The target is DESAM_22540, a UPF0235 family protein from Desulfovibrionaceae. The site combines strands bearing aromatic and basic side chains with largely polar loops, and the binder is a helical minibinder of 80 residues.

Target sequence: MSIVITELPSYIRPCGSRSWKLSVWVQPGARTEGVTGEYQGSVRVRINAPAVDNKANKALARFVAARLGLKNRNISIASGQTNRKKVLLVESDVEPHWDGIIPTGV

Starting binder: SLSEEELQKLVSDLRENVDFMLFEAGMSEKEAPRRGAEELAKPGTREMAKRMYESLLAEGKSESYAQEATSQAVFKLARQ

The two are predicted to dock like this:
Amino acid sequence: MSIVITELPSYIRPCGSRSWKLSVWVQPGARTEGVTGEYQGSVRVRINAPAVDNKANKALARFVAARLGLKNRNISIASGQTNRKKVLLVESDVEPHWDGIIPTGV
Amino acid sequence: SLSEEELQKLVSDLRENVDFMLFEAGMSEKEAPRRGAEELAKPGTREMAKRMYESLLAEGKSESYAQEATSQAVFKLARQ
Repeated sequence: MSIVITELPSYIRPCGSRSWKLSVWVQPGARTEGVTGEYQGSVRVRINAPAVDNKANKALARFVAARLGLKNRNISIASGQTNRKKVLLVESDVEPHWDGIIPTGV
Repeated sequence: SLSEEELQKLVSDLRENVDFMLFEAGMSEKEAPRRGAEELAKPGTREMAKRMYESLLAEGKSESYAQEATSQAVFKLARQ
């Protein structure tokens, strides 16, 4: 059973047979982590980490890996190291569970 | 002090962050960029942001810390 490829949102872009770029807007400092919606072609993600010293980057990678059913090492920051707009590189031999980071409504 | 390239990146990143923060505060996706651009067009705002960012780096804060704090300050001005 396959996921319908034409239904992947614009913020999930294949860039190789085992790699994808994921565009994210991060809201740091949240008590409850979650996927909260979309903004300008990116998925919005709340992270329970302060906005200092790259702690948000670590928390984001951990959150995304868990939501996709992957390990932390499958996720790296491709751009946006120092700002809230980020592009993550997802590399995995196993198909990521994309439903874990697609907003389904309020 | 910042190089010209670093200053250009700071200003670009501030615009994107402030636009997003305005959107998160309830402005539409179309209105937030207009308000953010309007605020950062003010010479006083740009000068304050530059000085704040440089001061925080001089105090030993990380680039991420300085950028977030400066973004929050500009965001507060843009909301008033």

At the start, the binder's helix 1 lays Phe20 and Phe23 against target Tyr39 and Arg44, while its Glu16 pairs with target Lys85. From helix 4, Glu68 pairs with target Arg84. All structures and binding outcomes here are a model's predictions, not measurements. Each mutant is made from, and compared with, the incumbent, the best design so far. Residues belong to the binder unless marked as the target's.

The first mutant combines Glu29→Val in a loop with Tyr65→Phe and Glu68→Leu in helix 4, and predicted binding is greatly reduced. Glu29 had hydrogen-bonded to the backbone of target Gln40, Tyr65 had rested on target Val52, and Glu68 had supplied a salt bridge. The mutant cannot be placed reliably. Losing polar partners is a plausible cause, though no single change can be blamed.

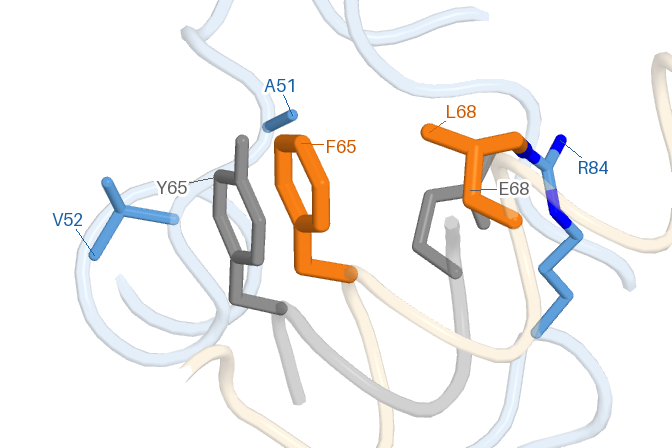
Glu68→Leu and Tyr65→Phe near target Ala51, Val52 and Arg84, with old side chains gray, new ones orange and target residues blue. Dashes in these pictures mark polar contacts in a single prediction; the description keeps to bonds found in a majority of the models.

Met21→Leu, in helix 1, reduces predicted binding. Methionine lies against target Arg84, whereas leucine leaves the binder's placement uncertain. A branched side chain may fit beside the arginine less easily than a flexible, unbranched one.

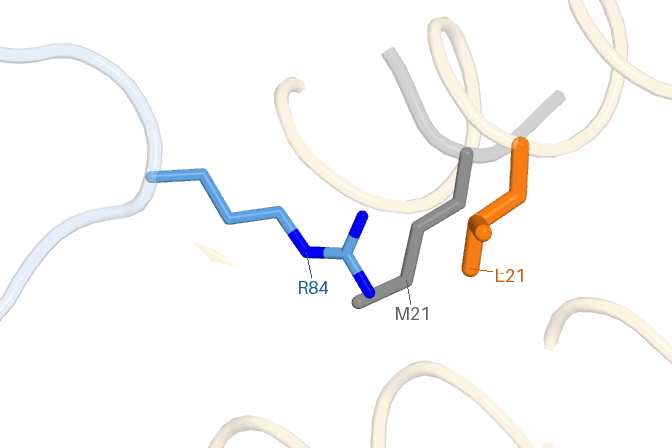
Met21→Leu beside target Arg84.

With Phe23→Val in helix 1 and Gln67→Phe and Phe75→Met in helix 4, the design is far less likely to bind, by the model. No dependable complex emerges. Phe23 had covered target Tyr39 and Arg44, while Gln67 only grazed the target and Phe75 made no lasting contact, so the lost ring at 23 is the main suspect.

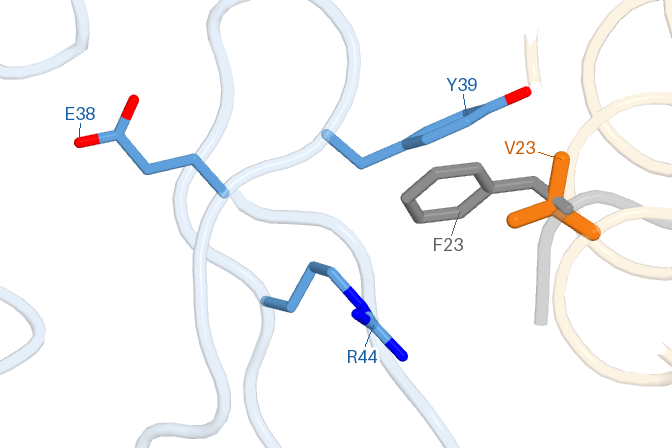
Phe23→Val with target Glu38, Tyr39 and Arg44.

Leu22→Phe, in helix 1, improves predicted binding, and this mutant becomes the incumbent. Neither side chain touches the target consistently. Nearby, Glu24 switches its salt bridge from target Arg44 to Arg84, and the Glu29 backbone gains a hydrogen bond to target Gln40. The ring may act indirectly, by adjusting the binder's own packing.

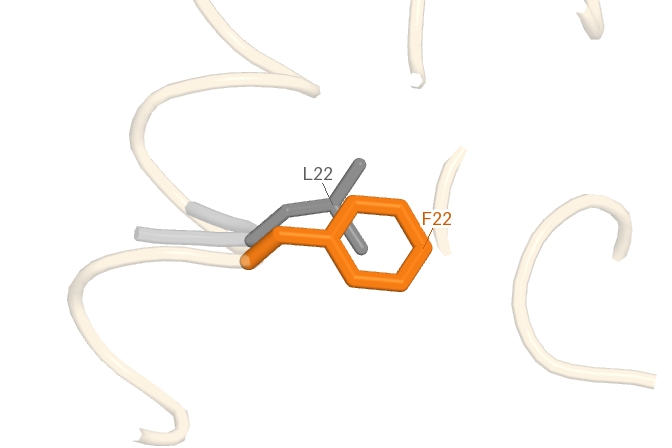
Leu22→Phe, with no target residue near enough to draw.

Pairing Ser12→Lys with Met21→Leu in helix 1 reduces predicted binding. Position 12 stays out of the interface, and leucine gives up methionine's light touch on target Arg84. Glu16 also leaves target Trp25, and Asn17 loses its hydrogen bond to target Asn83, suggesting that the helix sits less well.

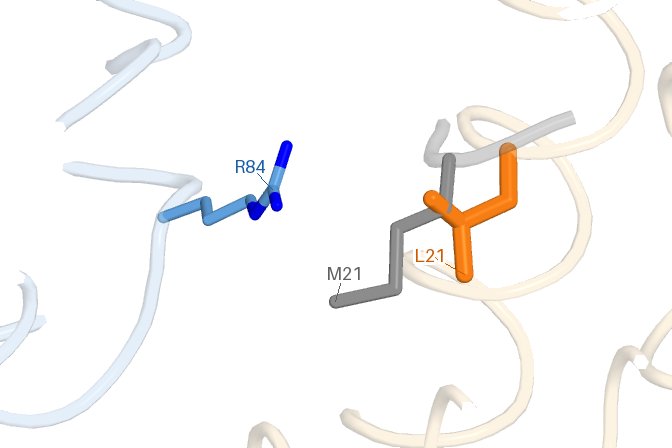
Met21→Leu and target Arg84.

Gly36→Ala in helix 2, together with Gln67→Phe, leaves predicted binding essentially unchanged, and neither is kept. Position 36 does not engage the target. The new ring settles on target Asn83 and Asp19 gains a hydrogen bond to target Tyr39, but hydrogen bonds lost at Asn17 and Glu29 may offset these gains.

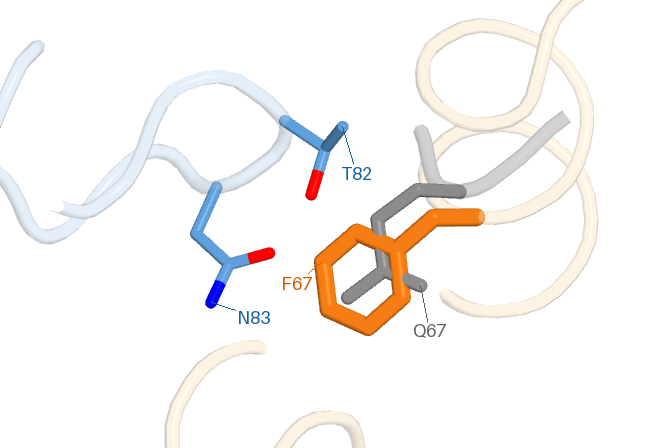
Gln67→Phe beside target Thr82 and Asn83.

Ser62→Lys, Glu63→Thr and Ser64→Thr, around the start of helix 4, sharply reduce predicted binding. Lys62 merely brushes target Val52, and position 63 loses contact with target Thr82. The hydrogen bond from position 64 moves from the backbone of target Asp53 to that of Val52. Adjacent branched threonines may seat this end of the helix poorly.

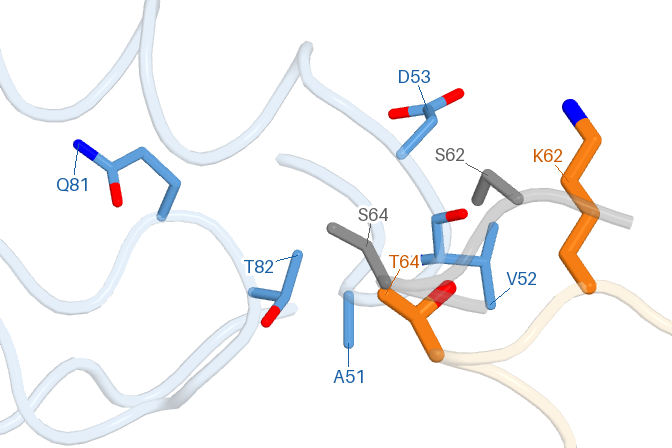
Ser64→Thr and Ser62→Lys near target Val52, Asp53 and Thr82.

With Ser64→Asp alone, predicted binding is about the same, so the incumbent stands. Aspartate makes less contact with target Asp53 and Thr82, yet preserves serine's hydrogen bond to the Asp53 backbone. Either short, oxygen-bearing side chain seems able to serve here.

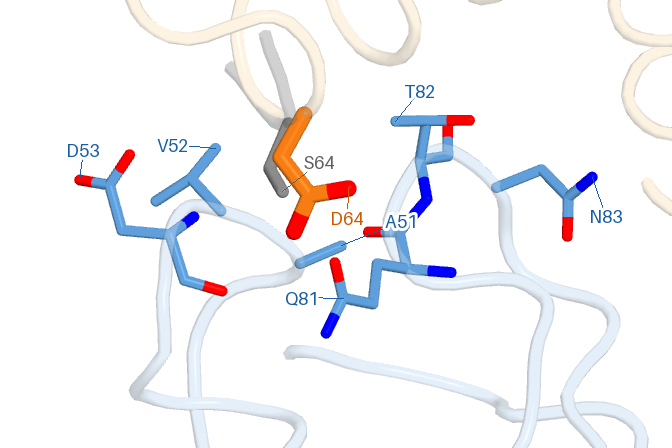
Ser64→Asp among target Val52, Asp53 and Thr82.

Asp19→His and Glu24→Lys, both in helix 1, make binding much less likely, by the model. Asp19 had skimmed target Tyr39, and Glu24 had paired with target Arg84. The mutant finds no convincing position, perhaps because removing acids and adding a lysine is unfavorable opposite the target's arginines.

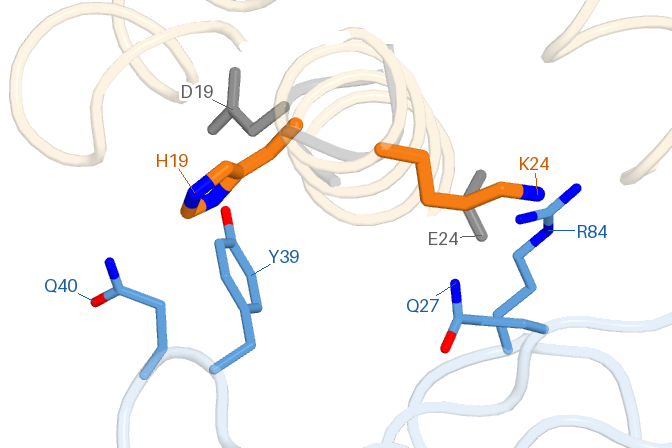
Glu24→Lys and Asp19→His overlaid on the incumbent's pose, with target Gln27, Tyr39 and Arg84.

Met21→Leu, now alone on the Phe22 incumbent, again reduces predicted binding. Both side chains just reach target Arg84, but the contacts of Glu16 with target Trp25 and Asn17 with target Asn83 disappear once more. Leucine thus produces those losses without Lys12.

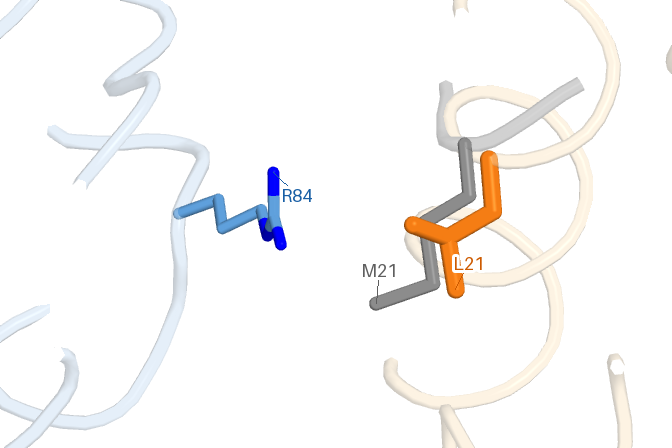
Met21→Leu next to target Arg84.

Asp19→Gly, Ser64→Asp and the helix 4 change Ser71→Ile improve predicted binding, and all are carried forward. Position 19 still skims target Tyr39, Asp64 keeps the hydrogen bond to target Asp53, and position 71 has no stable contact before or after. Asn17 trades its bond to target Asn83 for packing against target Trp25, and Glu24 loses its salt bridge. These contacts do not readily explain the gain.

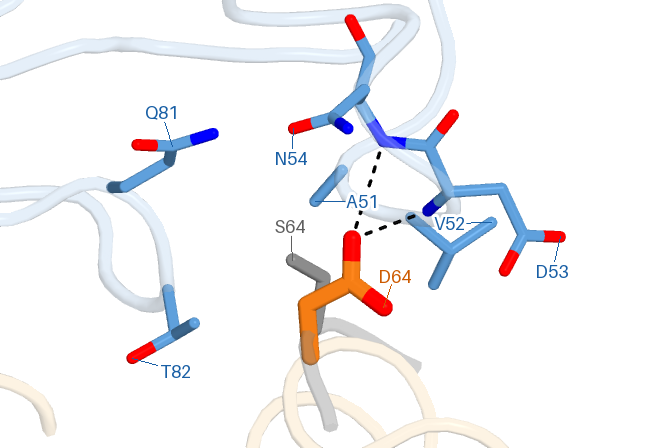
Ser64→Asp with target Val52, Asp53, Asn54 and Thr82.

After Gly19→Pro and Glu29→Asn, predicted binding is much reduced. Asn29 retains a hydrogen bond to target Gln40, but loses the backbone-mediated bonds and the packing against target Tyr39, perhaps because it is too short. Proline leaves the faint contact at 19 intact, although its missing amide hydrogen could strain helix 1.

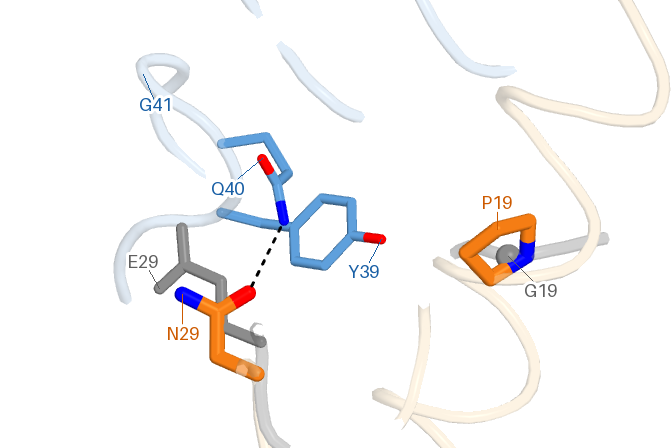
Glu29→Asn and Gly19→Pro near target Tyr39, Gln40 and Gly41.

The mutant bearing Glu16→Tyr, Ala32→Val in helix 2 and Glu68→Gln is far less likely to bind, by the model, and its placement is unresolved. Ala32 had only grazed target Tyr39. The likelier cost lies with the glutamates, whose neutral replacements cannot form salt bridges to target Lys85 and Arg84.

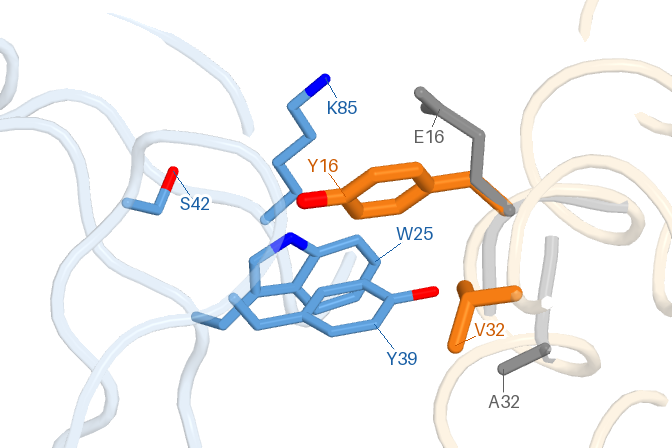
Glu16→Tyr and Ala32→Val overlaid on the incumbent's pose, with target Trp25, Tyr39 and Lys85.

Glu29→Gln, with Ala32→Leu and Pro33→Arg in helix 2, greatly reduces predicted binding. The original residues meet target Tyr39 and Gln40, with Pro33 resting on the glutamine. The mutant yields no trustworthy arrangement, so crowding by the larger side chains remains a conjecture.

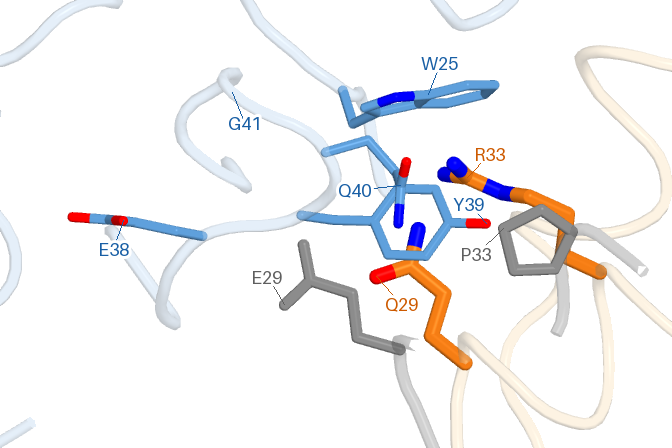
Glu29→Gln and Pro33→Arg overlaid on the incumbent's pose, near target Tyr39 and Gln40.

For Phe23→Leu, Ala32→Leu and Glu68→Ser, predicted binding is strongly reduced, with no settled binding geometry. The changes remove the ring against target Tyr39 and Arg44, add bulk near that tyrosine, and delete the charge facing target Arg84. Any of these could contribute.

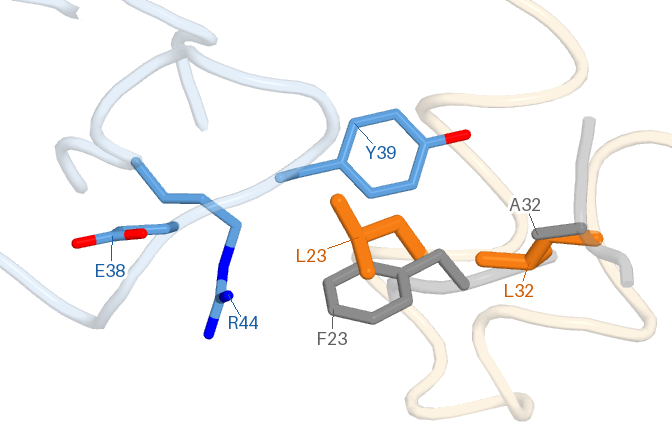
Phe23→Leu and Ala32→Leu overlaid on the incumbent's pose, with target Glu38, Tyr39 and Arg44.

Glu24→Ala reduces predicted binding. In the incumbent, this glutamate lies against target Gln27 and hydrogen-bonds to it, while alanine makes no persistent contact. Its reach and polarity appear useful even without a salt bridge.

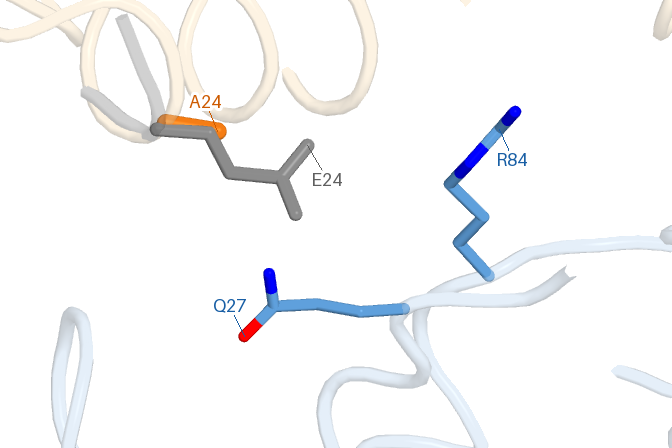
Glu24→Ala with target Gln27 and Arg84.

Met21→Gln with Gln67→Phe makes binding more likely, by the model, and both enter the incumbent. Glutamine is unbranched like methionine, but its amide turns a glancing contact with target Arg84 into a hydrogen bond. Phe67 forfeits a bond to the backbone of target Asn83 while still lying against that residue. Asn17 gains hydrogen bonds to this target loop, and Ile71 now meets target Arg84. Phe67 brought no gain in earlier combinations, which points toward Gln21 without isolating it.

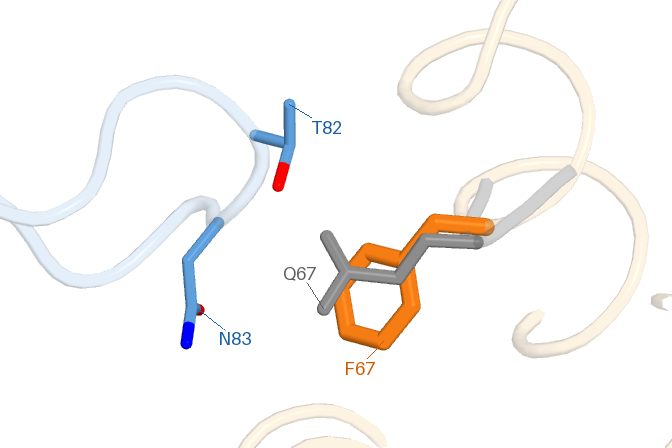
Gln67→Phe with target Thr82 and Asn83.

Phe67→His reduces predicted binding. Histidine still contacts target Asn83, but Phe20 and Ile71 part from target Arg84, and Asn17 loses its bond to that arginine's backbone. The larger, nonpolar ring may better support the surrounding interface.

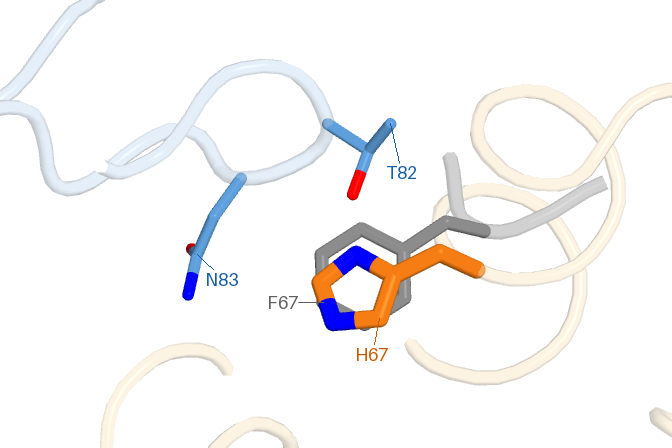
Phe67→His beside target Thr82 and Asn83.

The best design overall carries Asp19→Gly, Met21→Gln, Leu22→Phe, Ser64→Asp, Gln67→Phe and Ser71→Ile. Its predicted binding is greatly improved over the start, and its interface is modelled with confidence.

Final binder: SLSEEELQKLVSDLRENVGFQFFEAGMSEKEAPRRGAEELAKPGTREMAKRMYESLLAEGKSEDYAFEATIQAVFKLARQ

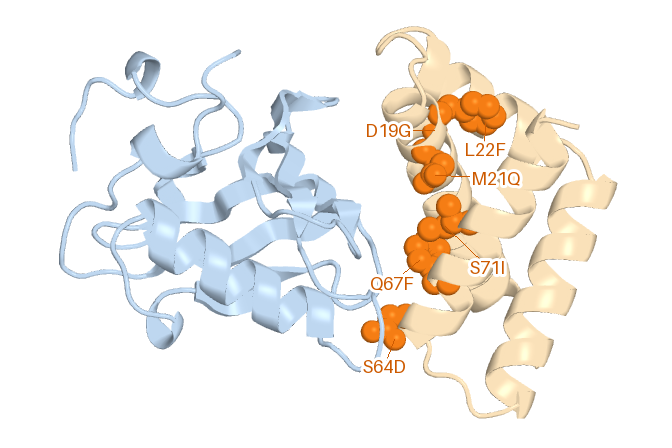
The final complex, with the target pale blue, the binder pale orange and side chains that differ from the start as orange spheres.

The predictions favor an aromatic center bordered by acids. Phe20, never varied, lies among target Trp25, Tyr39, Arg44 and Arg84, with Phe23 alongside. Glutamates at 16 and 68 pair with target Lys85 and Arg84, and those at 24 and 29 reach target Gln27 and Gln40, although only Glu24 was tested alone. Around target Asn83 and Arg84, the favored arrangement has amides at 17 and 21, phenylalanine at 67 and isoleucine at 71. Serine or aspartate at 64 suits the backbone of target Asp53, and Phe22 seems to help from outside the interface.

The predictions argue directly against leucine at 21, alanine at 24 and histidine at 67. From combined changes, and so less certainly, they also discourage shrinking Phe23, neutralizing the interface glutamates, adding bulk at 32 and 33, placing proline at 19, or starting helix 4 with threonines.